Side-chain requirements of a minibinder against the mitochondrial 10 kDa heat shock protein

The target is the mitochondrial 10 kDa heat shock protein, the co-chaperonin that assists Hsp60 in protein folding. The site combines a largely nonpolar helical stretch near the N-terminus with neighbouring strands and loops, where aliphatic side chains lie around an arginine. All structures and outcomes described here are computed, so each effect on binding is a prediction and not a measurement.

Target sequence: MATSIKSIRALAPLLDRVLVQRIKAEAKTASGIFLPESSVEKLNEAKVLAVGPGALDKKGNRLPMGVAVGDRVLIPQFGGSPVKAGEEEYQLFRDSEILAKINE

Starting minibinder, 79 residues: SEEEEEELEEMMFQIMLEFGRKIVKNQGVPPLSEEEIRILRELVEEAVGQGEKDEEKILIEFLTAVLEMVKRQLAAQAQ

The two are predicted to dock like this:
């Protein structure tokens, strides 16, 4: 029966999630002619739309997330969980699965 | 116990709601209304009531609904 505090830890997978929107490559040449789909390089860049509150350590302290809302990030080519709202491409990743922040 | 399950469901919903609030703020649309929050809560309660125990799947459904709400608000702003 003593599951309340243990149950919040069982929700731990929700705490470290990052919602991103994949940035689509421009599929045109400089002359404005669209390239065939097979020529389009898949972008592994995304913009962070939301982050979870941060994972908890064994003492219950909140660990900071590695990314913040508005960051541009590098994501793996495969992985994440798709979140589809109409034609928009969103993905849900663990904070640890994000490869890098992209600084300008 | 039933009280503990209700507390867990509420904790799960509050985590998800915080996520949703960050999305709407980042997208520059109005905060979630009380009616939108009620719709989202019913969505989560229905998933749990049907026996879904994968919290990530519930989160994905939740976020899909929030993003659809954002899309409608953005479309309204463009008109």
């Amino acid at each position: 029966m003593a599951t309340s505090i243990k149950s919040i830890r069982a929700l731990a997978p929700l705490l470290d999630r990052v919602l991103v929107q994949r940035i689509k490559a421009e599929a045109k040449t400089a002359s404005g002619i669209f390239l065939p789909e097979s020529s389009v390089e898949k972008l592994n860049e995304a913009k962070v739309l939301a982050v979870g509150p941060g994972a908890l350590d064994k003492k219950g302290n909140r660990l900071p997330m590695g990314v913040a809302v508005g960051d541009r990030v590098l994501i793996p080519q495969f992985g994440g969980s798709p979140v589809k709202a109409g034609e928009e491409e969103y993905q849900l990743f663990r904070d640890s699965e994000i490869l890098a922040k992209i600084n300008e | 116990s039933e009280e503990e399950e209700e507390e867990l469901e509420e904790m799960m919903f509050q985590i998800m709601l915080e996520f949703g609030r960050k999305i709407v703020k980042n997208q520059g649309v109005p905060p979630l209304s009380e009616e939108e929050i009620r719709i989202l809560r019913e969505l989560v309660e229905e998933a749990v009531g049907q026996g879904e125990k994968d919290e990530e799947k519930i989160l994905i459904e939740f976020l899909t609904a929030v993003l659809e709400m954002v899309k409608r608000q953005l479309a309204a702003q463009a008109q």

The binder meets the site with its first and third helices. Helix 1 runs from target Ser7 and Leu11 towards Ala50 and Val69, while helix 3 crosses target Leu14 and Arg17 and continues to Ala85 and Tyr90. Each mutant is built on the best design so far and compared with it.

If Phe19→Glu is made, the binder is predicted to bind far worse. Phe19, on helix 1, rests against target Arg17, Leu19, Ala50, Val51 and Gly52, whereas the mutant has no reliable bound position. Glutamate might in principle pair with the arginine, but losing the ring and burying a charge in this mostly nonpolar patch probably cost more.

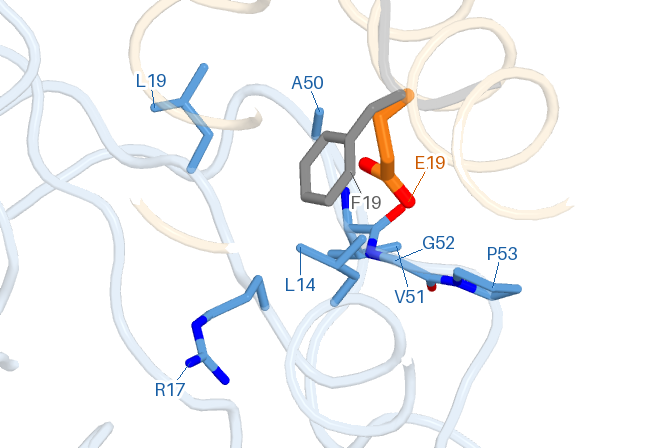
Phe19→Glu overlaid on the earlier pose, with the old side chain in gray, the new one in orange and target residues, including Arg17, Leu19 and Ala50, in blue. Dashes in these pictures mark polar contacts in a single prediction; the text goes by what most predictions agree on, which may be fewer bonds.

The Leu59→Val mutant shows poorer predicted binding. Leu59 extends from helix 3 to target Leu14, Arg17 and Leu92, and with valine the placement of the binder becomes uncertain. Valine is shorter and branches next to the backbone, so it may fail to span these residues.

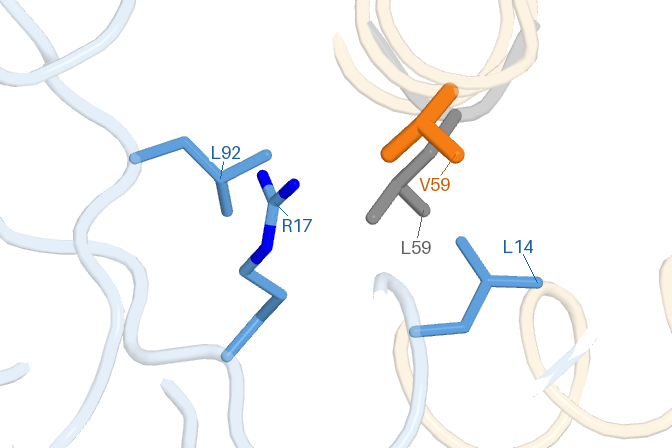
Leu59→Val beside target Leu14, Arg17 and Leu92.

Against the target, the Ser1→Pro/Ile15→Val/Lys71→Leu form is computed to perform far worse than the best design so far. Before the edits, Ile15 on helix 1 contacts target Leu15, Lys71 on helix 3 grazes target Gly86 and Glu87, and Ser1 has no lasting contact. No dependable complex emerges afterwards. Shortening Ile15 could loosen the packing, but the effects cannot be separated.

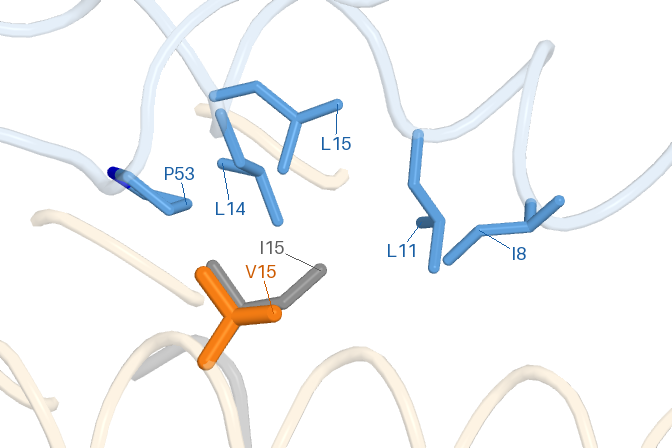
Ile15→Val overlaid near target Ile8, Leu11, Leu14 and Leu15.

What Leu67→Ala does is reduce predicted binding sharply. Leu67, on helix 3, lies against target Ala85 and Tyr90, and the mutant cannot be placed with confidence. Because alanine suits a helix well, lost nonpolar contact is a likelier cause than a disturbed backbone.

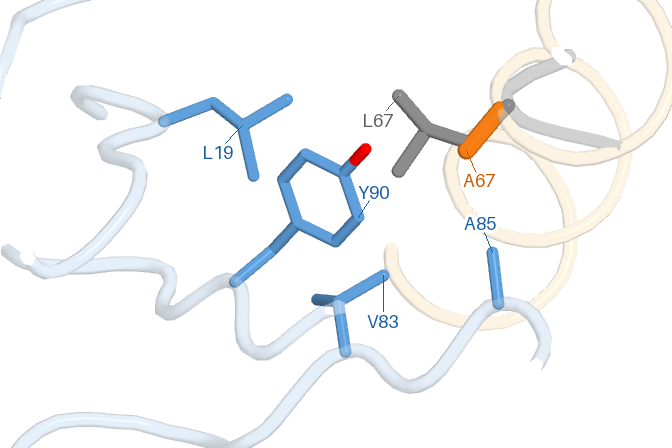
Leu67→Ala overlaid near target Val83, Ala85 and Tyr90.

It would seem that Leu59→Ile/Leu63→Trp/Lys71→Tyr leaves modelled affinity much lower. These helix 3 edits alter the leucine that meets target Leu14, Arg17 and Leu92, along with two marginal contacts, and they leave the binding mode unresolved. Leu63 only brushes target Leu19, Val83 and Leu92, yet tryptophan may exceed the room available. The other edits could equally be responsible.

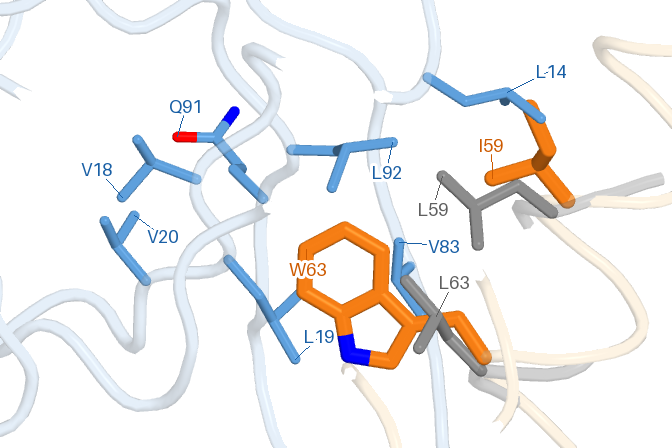
Leu59→Ile and Leu63→Trp overlaid near target Leu14, Leu19, Val83 and Leu92.

With Leu8→Gln/Phe19→Val/Leu67→Phe, the binder is expected to bind far worse. The original residues contact target Ser7, the patch around Ala50, and Ala85 and Tyr90, respectively, and no trustworthy contacts can be assigned to their replacements. Removal of the Phe19 ring is a plausible contributor, as with glutamate, although it is not isolated here.

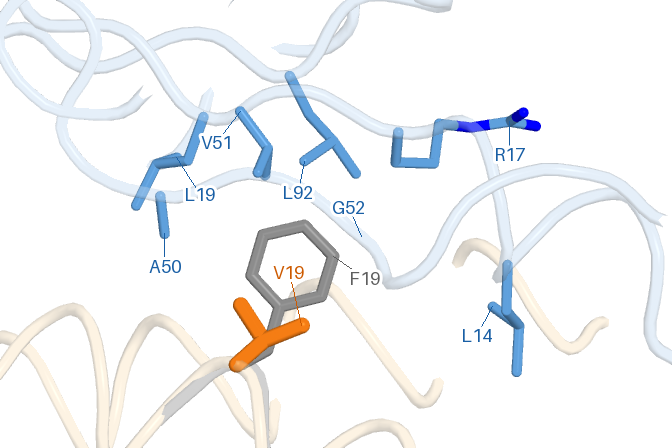
Phe19→Val overlaid near target Arg17, Leu19, Ala50 and Val51.

The Lys71→Ile mutant shows much poorer computed binding. Lysine scarcely reaches target Gly86 and Glu87, so its contacts do not explain why the mutant lacks a well-defined bound position. A side chain branched at the β-carbon may fit this part of helix 3 badly.

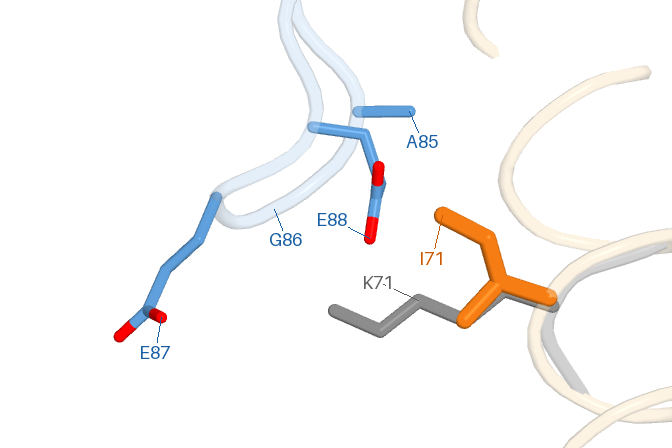
Lys71→Ile overlaid near target Ala85, Gly86, Glu87 and Glu88.

The Phe19→Trp/Asn26→Glu/Glu68→Tyr form is predicted to perform far worse than the best design so far. Besides enlarging the ring at position 19, it puts a charge where Asn26 of helix 1 meets target Val69. It also replaces Glu68 of helix 3, which touches target Ala85 and hydrogen-bonds to the backbone of Gly86. The resulting complex is uncertain, and no single edit can be blamed.

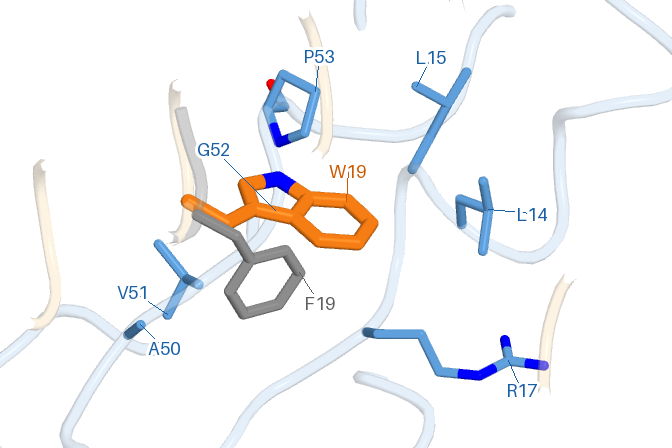
Phe19→Trp overlaid near target Arg17, Ala50, Val51 and Gly52.

The effect of Glu55→Val is a large drop in predicted binding. Glu55, early in helix 3, leans on target Leu14. Valine might seem a natural partner for leucine, but the mutant finds no convincing position. Glutamate may offer better reach, and its charge generally stabilises the N-terminal end of a helix.

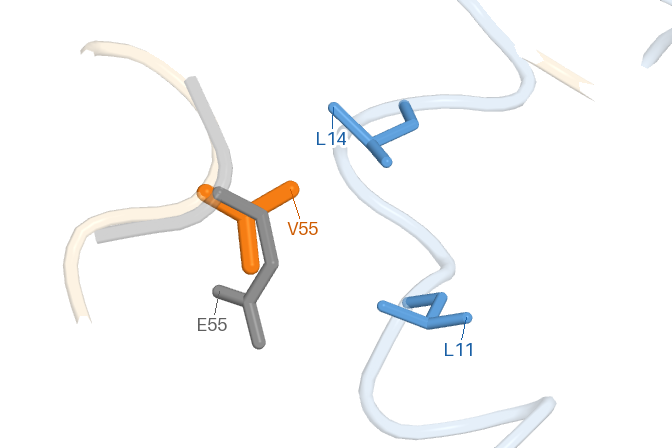
Glu55→Val overlaid near target Leu11 and Leu14.

Glu56→Tyr appears to leave computed affinity far lower. Glu56, on helix 3, forms a salt bridge with target Arg17 and a hydrogen bond to Ser81. The bulky, neutral tyrosine cannot keep the charge pairing, which probably explains why no reliable complex is obtained.

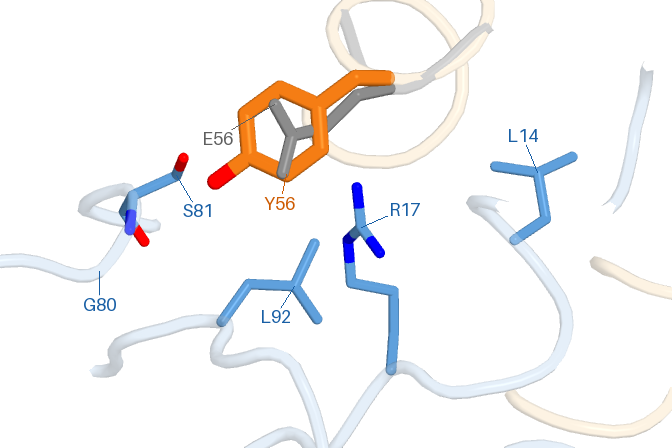
Glu56→Tyr overlaid near target Arg17, Ser81 and Leu92.

If Ile15→Ser/Ile60→Val/Leu63→Pro is introduced, the binder is predicted to bind much worse. Ile15 and Ile60 originally contact target Leu15 and Val83, respectively, while Leu63 makes only glancing contact. The mutant's position is unresolved. Proline is likely to distort helix 3, and the smaller residues may also weaken packing, but their shares are unknown. The starting design remains the best so far.

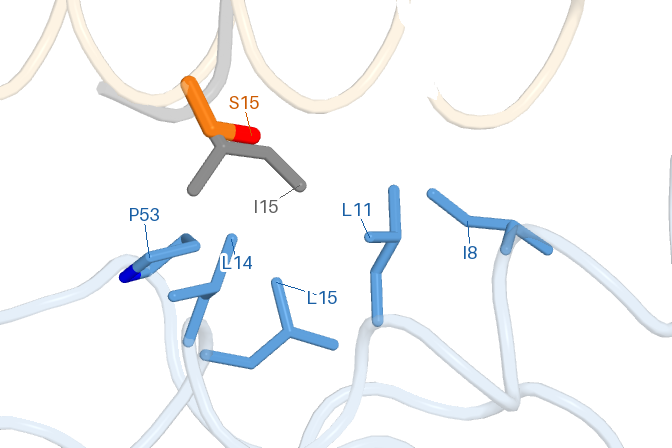
Ile15→Ser overlaid near target Ile8, Leu11, Leu14 and Leu15.

The Asn26→Ile mutant shows better predicted binding. Asparagine touches only target Val69, whereas isoleucine contacts both Leu49 and Val69, suggesting that a nonpolar side chain matches this aliphatic pair better. Elsewhere on helix 1, binder Met11 gains contact with target Leu11, and binder Lys22 with target Ala50 and Val69. The edit is carried forward.

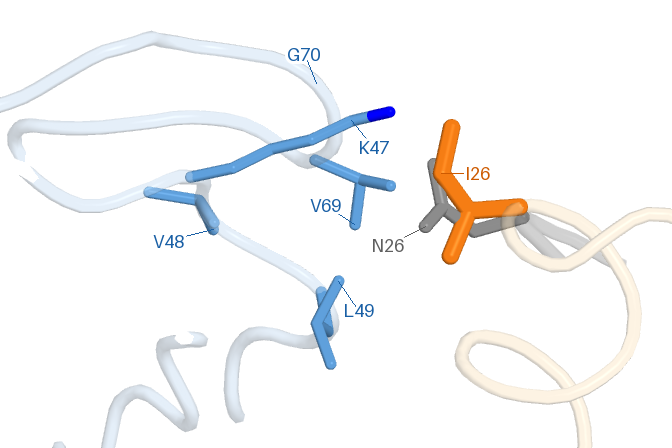
Asn26→Ile beside target Lys47, Leu49 and Val69.

Against the target, the Glu45→Arg/Glu61→Arg/Lys71→Met form is modelled to perform better than the best design so far. Positions 45 and 61, on helices 2 and 3, have no persistent target contact before or after. Where Lys71 only skims target Ala85, Gly86 and Glu87, methionine settles against Ala85, Gly86 and Tyr90, and binder Glu56 gains contact with target Leu92. A flexible, unbranched, nonpolar chain may fit where isoleucine does not, although the arginines could contribute indirectly. All three edits are kept alongside Ile26.

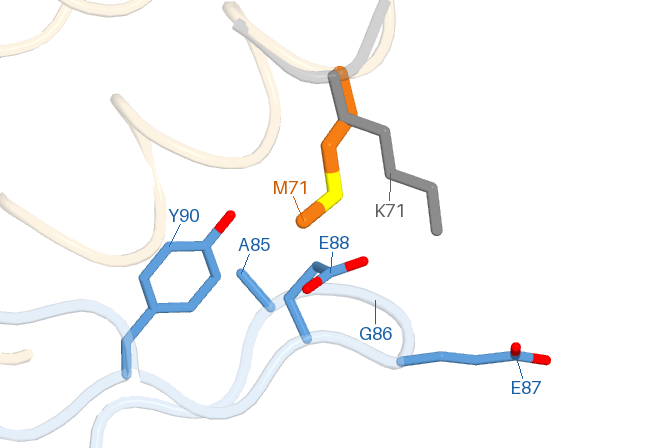
Lys71→Met beside target Ala85, Gly86 and Tyr90.

What Glu55→Pro does is cut predicted binding severely. The glutamate lies against target Leu14, and with proline the binder has no dependable placement. Proline can be tolerated near the start of a helix, so the similar result with valine suggests that losing glutamate itself matters.

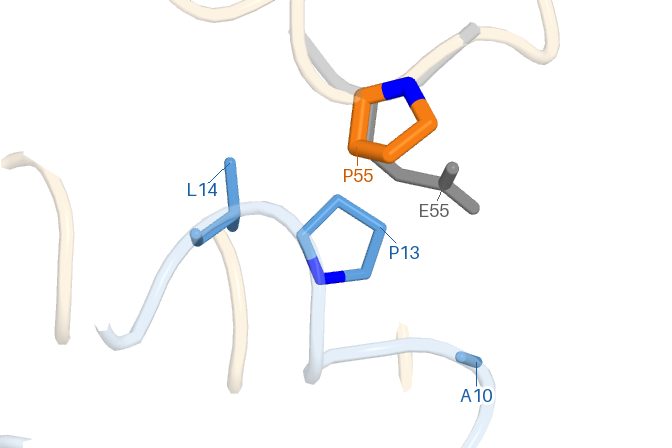
Glu55→Pro overlaid near target Ala10, Pro13 and Leu14.

It would seem that Gln27→Glu leaves predicted affinity far lower. Gln27, late in helix 1, only lightly touches target Gln21, Leu49 and Tyr90, which hardly accounts for the loss of a defined complex. Since the shape changes little, the negative charge may be unfavourable near this surface or at the helix's C-terminal end.

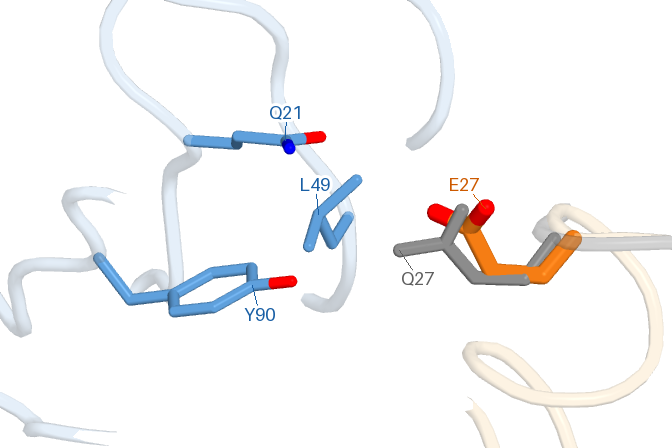
Gln27→Glu overlaid near target Gln21, Leu49 and Tyr90.

If Gly49→Glu is made, the binder is expected to bind about equally well. Neither residue makes a stable target contact from this helix 2 position, consistent with the neutral result. The edit is not retained.

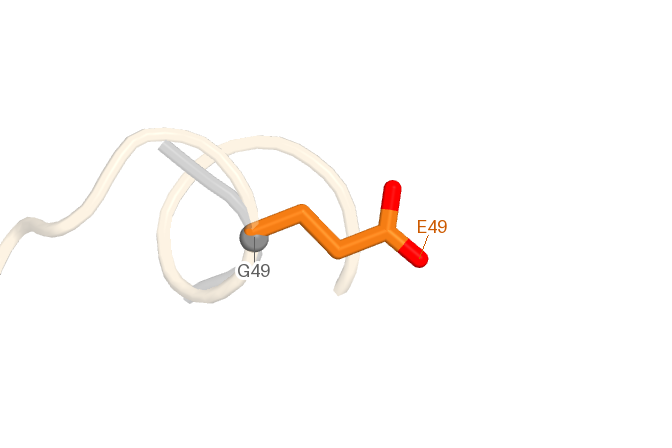
Gly49→Glu, with no target residue close enough to be drawn.

The best design overall carries Asn26→Ile/Glu45→Arg/Glu61→Arg/Lys71→Met. It is predicted to bind far better than the starting design, and its interface is modelled with confidence.

Final sequence: SEEEEEELEEMMFQIMLEFGRKIVKIQGVPPLSEEEIRILRELVREAVGQGEKDEEKILIRFLTAVLEMVMRQLAAQAQ

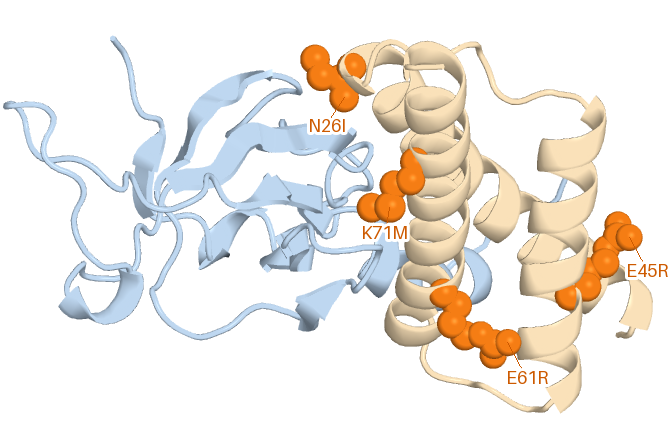
The final complex, with the target in pale blue, the binder in pale orange and the side chains that differ from the start as orange spheres.

The predictions favour two helices presenting a broad nonpolar face with a few specific polar contacts. On helix 1, Leu8, Met11, Met12, Ile15 and Met16 cover the target's helical stretch around Leu11 and Leu14. Further along, the preferred residues are phenylalanine at 19, against target Arg17 and Ala50 to Gly52, and isoleucine at 26, against target Lys47, Leu49 and Val69. Between them, binder Ile23 meets target Leu19 and Ala50, and binder Lys22 hydrogen-bonds to the backbone of target Val51.

On helix 3, the predictions favour glutamate at 55 and 56, the latter paired with target Arg17, and full-length leucines at 59 and 67. Binder Ile60 and Leu63 add nonpolar contact, and methionine at 71 extends it over target Ala85 and Tyr90, though its benefit is seen only together with the two arginines. The changes to avoid are negative charge at 19 or 27, shorter side chains at 59 or 67, loss of either glutamate, and isoleucine at 71. Added hydrophobicity appears useful only where the shape fits, and even a position with little target contact can be sensitive to change.